# Mutational analysis of a minibinder against a bacterial SPOR domain-containing protein

The target was a bacterial SPOR domain-containing protein.

Target sequence: MKLATLILSLSFIFFYGCSGNDEYIEIQVKDVIDIKSTFSDPENPNLVYMWSAPISKAELVPEFEIKDNIFYFSPLEVGAYEITLNIQTDSGKEIAVENFNFLAMDFIAKSEKKYKPSTFPSKELRQKKIMEKPYYTVQVYAKPVKDEAISESNKLFDFGFEDVYIEEYMHNGTMFWRVRTGFFNTKNKAEKHKEKISKALKIKVNDLWTVNVK

Starting binder sequence: MVKEIEIAPDEGKDKHYVALILSDGSKYFVKLSQADAAISIFERQGFKITKKALKKLKKLKKSA

Predicted starting complex, target first:
Amino acid sequence: MKLATLILSLSFIFFYGCSGNDEYIEIQVKDVIDIKSTFSDPENPNLVYMWSAPISKAELVPEFEIKDNIFYFSPLEVGAYEITLNIQTDSGKEIAVENFNFLAMDFIAKSEKKYKPSTFPSKELRQKKIMEKPYYTVQVYAKPVKDEAISESNKLFDFGFEDVYIEEYMHNGTMFWRVRTGFFNTKNKAEKHKEKISKALKIKVNDLWTVNVK
Amino acid sequence: MVKEIEIAPDEGKDKHYVALILSDGSKYFVKLSQADAAISIFERQGFKITKKALKKLKKLKKSA
């Protein structure tokens, strides 16, 4: 179990880091995540491993423990958490810096939500929350028909999708109404979200768009 | 303005680790066996360990 957990964690981290992007690894709040550096240097046997405290904007201080150079981490609330490992020789030469970026979410509470269609659908535009770029989102609708955009937005909301919003976009004098849902730090997560939408609303996957907002 | 290093135990989790708390607000966790090397690294960056912190470190080394 521990070995399989370490292998999966390493594979997951390396997979998302192969492009060199500052990507966040999604984790479940209150789960314990273990982080182990694989860095070693046979020519420098006395490396100093300096783990930062988890950096976050969360109000609740995350739980963490370091044992045998394994960083055990458990976020207490939803949010971003960043841990840095600085690796130096005992003379102070920096050999490596490793960054571990996590986005803590509550997948268990989300999956236990029961769908209930709205009896009185909203006729208002759903506004986008402020979100720091870059991110990926899924676009479900982009046409110059306001009432259709509102209808598509309400369908997404009624099926339990969160972060549903309508953006206005002026193109060559014509107002387009873009219905989007989700904020994801990777393309793969947005693609998985797209598949969920396709299944729930019975829309062809090819009629949905993954958008990289830069 | 004063760059200092303070020492704290690893909050009871693993007594083979120690927290280095820098006066700029940063906090680092290192093996107790590597604490002297880590302190030297920060001293080269202009931080100074306090006498109080040195006494704490000495006590932690004896109890480990």

All structures and binding outcomes described here were computed rather than measured.

## 1. Asp14Ser + Tyr17Phe + Val30Ile + Arg44Ser

In the starting binder, the first parent, loop residue Asp14 grazed target Ile66, Lys67 and Asp68, while strand residues Tyr17 and Val30 rested on target Ile66 and Met50, respectively. Helical Arg44 hydrogen-bonded to the backbone of target Ser91. In predicted binding, the advantage went to the parent. The variant could not be placed reliably on the target, leaving the cause unresolved.

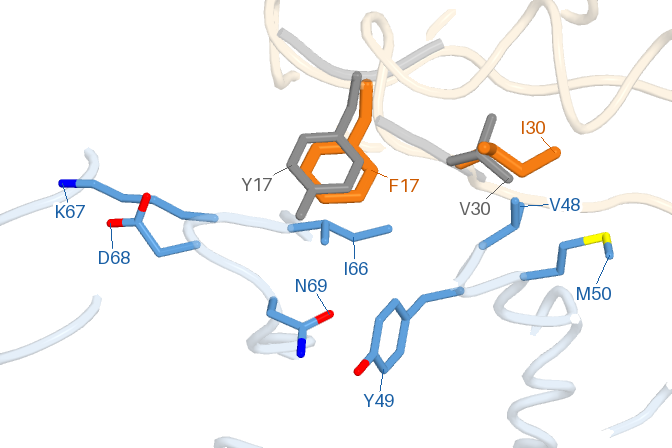
Tyr17Phe and Val30Ile near target Ile66 and Met50, with old side chains gray, new ones orange and target residues blue. Only one of the repeated predictions is pictured each time, with dashes for its possible hydrogen bonds; the text goes by what most predictions agree on, which may be fewer bonds.

## 2. Tyr17Met + Phe42Tyr

Binder Tyr17 lay against target Ile66, and Phe42, in the binder's first helix, against target Met50. For this variant, the predicted strength of binding shrank sharply. No dependable pose emerged. Losing the ring at position 17 or bringing a hydroxyl near the nonpolar methionine could have been costly.

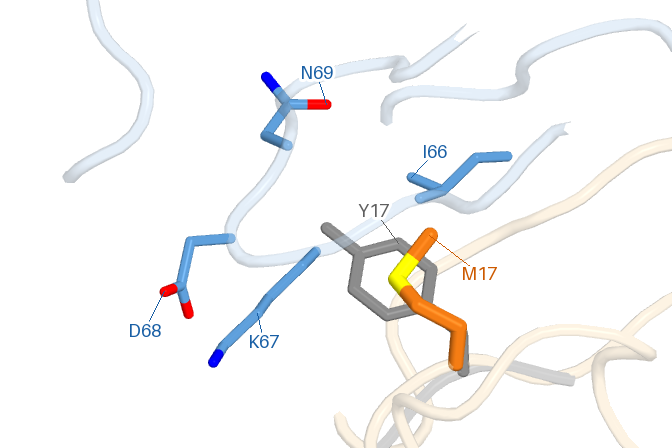
Tyr17Met beside target Ile66 through Asn69.

## 3. Tyr17Thr + Phe42Tyr

These mutations replaced the same binder rings, which covered target Ile66 and Met50. In silico, affinity declined relative to the parent. The binding mode was uncertain. Threonine may have been too short to reach target Ile66, although Phe42Tyr could have accounted for both this loss and the preceding one.

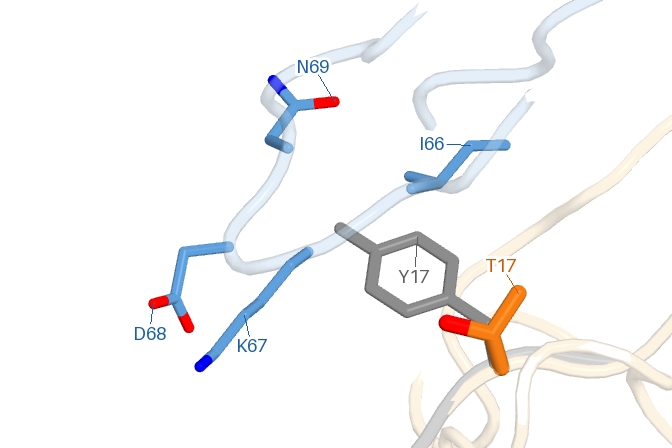
Tyr17Thr near target Ile66 through Asn69, with the variant overlaid on the parent's pose.

## 4. Lys13Arg + Gln34Val

Lys13, in the binder's loop, leaned on target Glu65, and helical Gln34 on target Val48. The pair seemed to hurt predicted binding severely. No reliable complex was obtained. Because arginine retained the positive charge, the short, helix-disfavoring valine was a plausible cause, but its effect was not isolated.

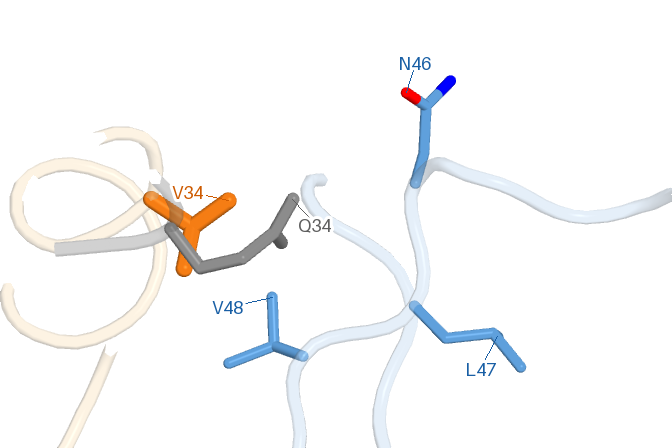
Gln34Val beside target Asn46, Leu47 and Val48.

## 5. Asp10Glu + Gln34Leu

Binder loop residue Asp10 only brushed target Ile66, while binder Gln34 met target Val48. In the presence of these mutations, modelled binding appeared diminished. The new contacts could not be assigned. Leucine suits helices, so loss of the glutamine amide offered a possible explanation common to variants 4 and 5.

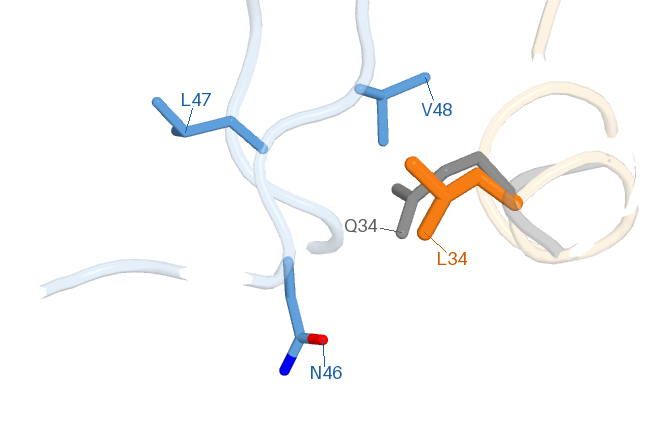
Gln34Leu beside target Asn46, Leu47 and Val48.

## 6. Ala37Gly + Phe42Leu

In the binder's first helix, Ala37 contacted target Asp90 and Phe42 contacted target Met50. Here the mutations lowered predicted binding. The variant had no trustworthy pose. Glycine removed a contacting methyl group and may have loosened the helix, though its effect could not be separated from leucine's.

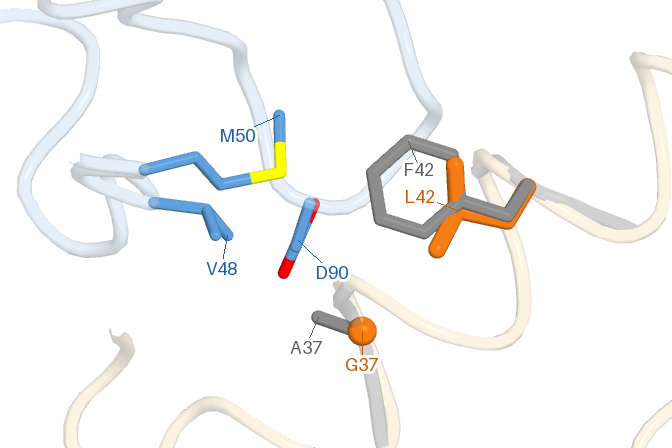
Phe42Leu and Ala37Gly near target Val48, Met50 and Asp90, overlaid on the parent's pose.

## 7. Asp14Ile + Tyr28Ile + Phe29Val + Ile41Leu

Binder Asp14 skimmed target Ile66 through Asp68. On the binder's third strand, Tyr28 touched target Met50, while Phe29 paired its backbone with target Trp51 and nestled among target Trp51, Ser52, Ala53, Phe64 and Ile66. Binder Ile41, in the first helix, met target Val48, Gln88 and Gly92.

In predicted binding, the parent held a large advantage. No convincing pose was found. Exchanging aromatic rings for smaller, branched side chains probably underfilled the interface, but no single mutation could be blamed.

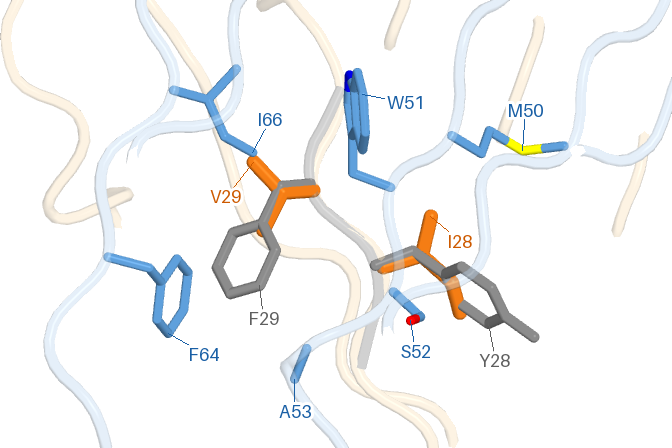
Phe29Val and Tyr28Ile near target Met50, Trp51, Phe64 and Ile66, overlaid on the parent's pose.

## 8. Asp10Phe + Glu11Pro + Arg44Gln + Lys51Glu

Binder Asp10 scarcely reached target Ile66, and binder Arg44 both touched target Ser91 and bonded to its backbone. Glu11 in the binder's loop and Lys51 in its second helix made no lasting target contact. For this variant, the predicted strength of binding grew, and it became the parent.

Phe10 now lay across target Phe64, Glu65 and Ile66, and Pro11 met target Phe64. Binder Lys13 and Asp14 gained backbone hydrogen bonds to target Glu65, although binder Lys27 lost its packing against target Ala53. Gln44 kept the bond to target Ser91, and Glu51 remained unengaged. A more hydrophobic, stiffer loop plausibly explained the gain, but the mutations were not tested separately.

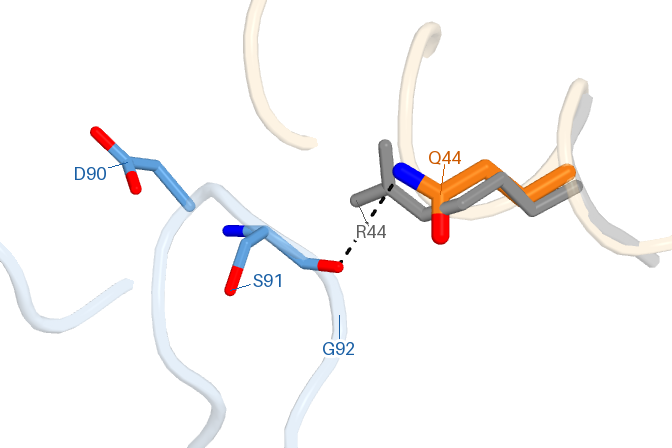
Arg44Gln beside target Asp90, Ser91 and Gly92.

## 9. Phe10Asn + Phe29Leu

Both binder phenylalanines contacted target Phe64 and Ile66, with Phe10 also covering target Glu65, and Phe29 target Ser52 and Ala53. In silico, affinity declined relative to the parent. Asn10 made only glancing contact. Leu29 retained the backbone bond to target Trp51 and reached target Phe71, but left target Ser52 and Ala53. Reduced aromatic coverage was the likely cost.

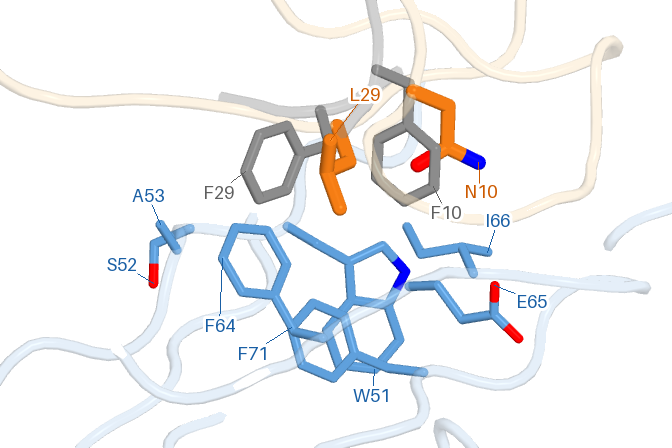
Phe29Leu and Phe10Asn among target Ser52, Ala53, Phe64, Ile66 and Phe71.

## 10. Gln34Asn + Phe42Ala

In this parent, Gln34 touched target Val48 and hydrogen-bonded to the backbones of target Leu47 and Tyr49, while Phe42 covered target Met50. The pair seemed to hurt predicted binding.

Asn34 kept the packing but lost the hydrogen bonds, and Ala42 made no steady contact. Binder Ile41 also left target Val48, while the third strand gained packing against target Ser52 and Ala53. Both replacements were probably too short for their sites.

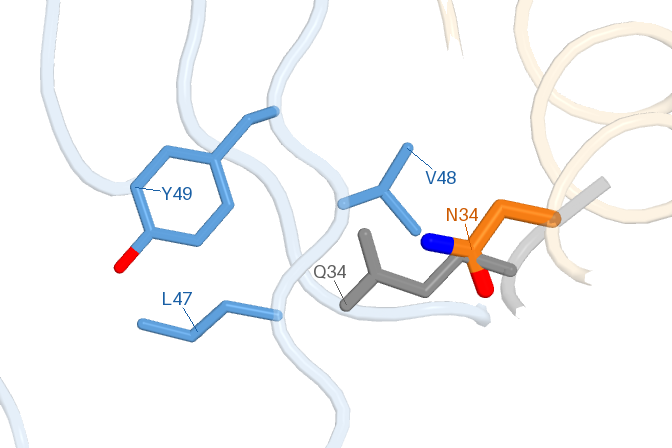
Gln34Asn beside target Leu47, Val48 and Tyr49.

## 11. Val30Ile + Ala38Thr

Binder Val30 sat against target Met50, and helical Ala38 lightly touched target Val48 and Met50. With these mutations present, modelled binding appeared diminished. Both new residues contacted target Met50, but binder Ile41 lost target Val48 and binder Gln44 lost its bond to target Ser91. The added bulk may have displaced the helix.

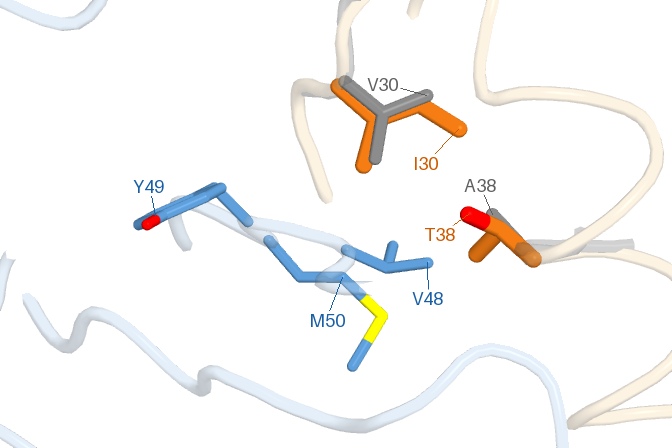
Val30Ile and Ala38Thr beside target Val48, Tyr49 and Met50.

## 12. Asp14Lys + Gln44Lys

Binder Asp14 bonded through its backbone to target Glu65, and binder Gln44 to the backbone of target Ser91. Here the mutations lowered predicted binding. Lys44 preserved its hydrogen bond, whereas Lys14 retained only marginal contact. A positive charge near target Lys67 may have unsettled the loop.

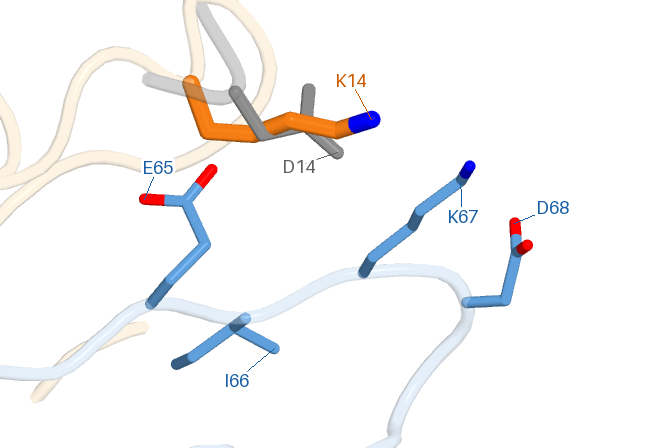
Asp14Lys beside target Glu65 through Asp68.

## 13. Lys27Val + Phe42Leu

Lys27, on the binder's third strand, paired its backbone with target Ala53, and binder Phe42 rested on target Met50. In predicted binding, the advantage went to the variant, which became the parent.

Val27 kept the pairing and added packing against target Ala53, while Leu42 maintained contact with target Met50. Valine's preference for strands may have helped. Phe42Leu had also appeared in unfavorable variant 6, so leucine seemed tolerated here without being demonstrably beneficial.

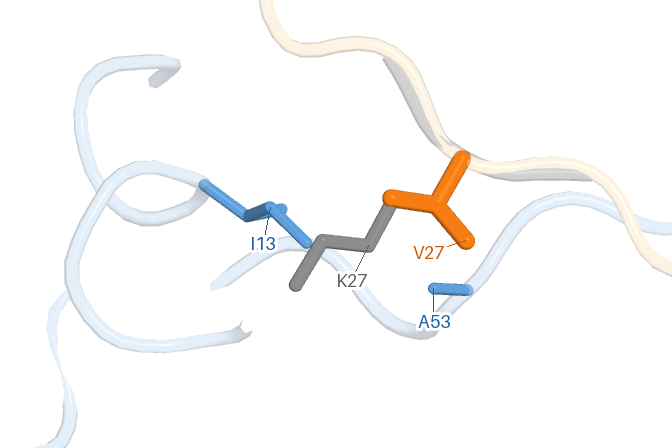
Lys27Val near target Ala53, with the previous binder overlaid on the new pose.

## 14. Phe10Trp + Asp14Ser

In the parent's loop, Phe10 contacted target Glu65 and Ile66, and Asp14 made a backbone bond to target Glu65. For this variant, the predicted strength of binding shrank markedly.

Trp10 covered target Phe64 through Ile66 and hydrogen-bonded to target Glu65. Ser14 kept its backbone bond and added a bond to the backbone of target Ile66. However, binder Pro11 lost target Phe64. The larger ring may have crowded the loop, although the contacts poorly explained so large a decline.

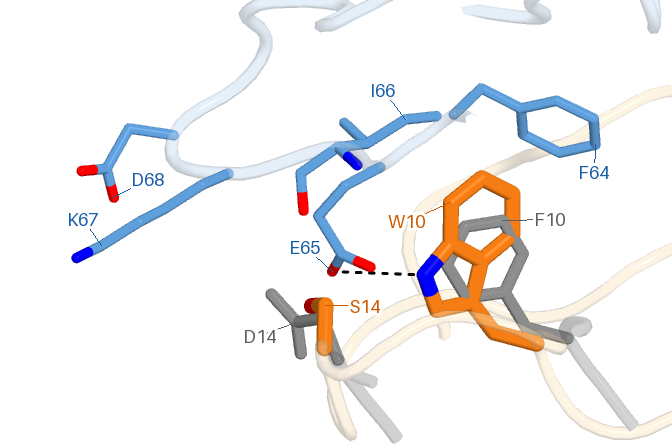
Phe10Trp and Asp14Ser beside target Phe64 through Asp68.

## 15. Lys13Glu + Asp14Ser

Binder Lys13 and Asp14 both hydrogen-bonded through their backbones to target Glu65. In silico, affinity improved over the parent, and both mutations were retained.

Glu13 and Ser14 preserved those bonds, and binder Phe29 gained contact with target Phe71. The loop contacts did not explain the improvement. Because Asp14Ser was shared with variant 14, Phe10Trp became the likelier cause of that earlier loss.

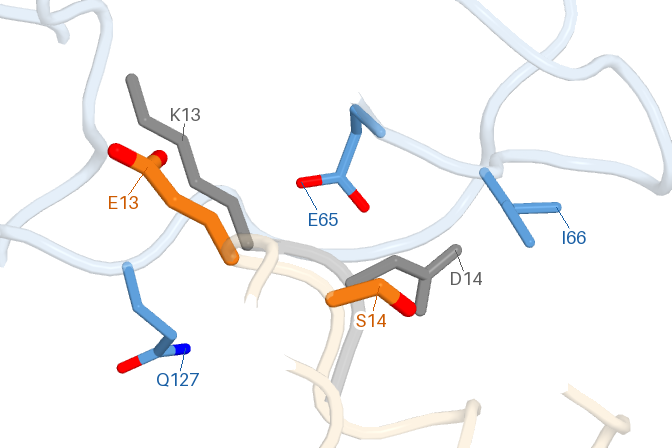
Asp14Ser and Lys13Glu near target Glu65 and Ile66, with the previous binder overlaid on the new pose.

## Final design and target preferences

Variant 15 was the best design overall, with predicted binding far better than the start and a confidently modelled interface. It carried Asp10Phe + Glu11Pro + Lys13Glu + Asp14Ser + Lys27Val + Phe42Leu + Arg44Gln + Lys51Glu.

Final binder sequence: MVKEIEIAPFPGESKHYVALILSDGSVYFVKLSQADAAISILEQQGFKITEKALKKLKKLKKSA

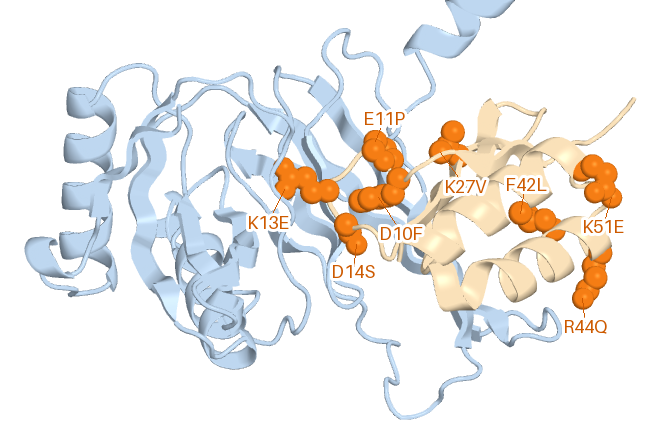
The final complex, with the target pale blue, the binder pale orange and side chains differing from the start as orange spheres.

The predictions favored a binder that covered target Phe64 and Ile66 with rings: Phe10, Pro11, Tyr17 and Phe29. Backbone hydrogen bonds tied binder Val27 and Phe29 to target Ala53 and Trp51, and binder Glu13 and Ser14 to target Glu65. Around target Met50, the favored binder offered aromatic Tyr28, compact Val30 and leucine or phenylalanine at position 42. Its helix placed hydrophobic Ile41 against target Val48, while Gln34 and Gln44 supplied polar groups with enough reach to bond to the target backbone.

The predictions disfavored variants that removed the aromatic rings at binder positions 10, 17, 28 or 29, replaced Gln34, or added bulk at positions 30 and 38. Binders carrying Trp10, Lys14, Gly37, Ala42 or Tyr42 also fared worse. Because every variant combined mutations, these preferences remained inferences at the level of single residues.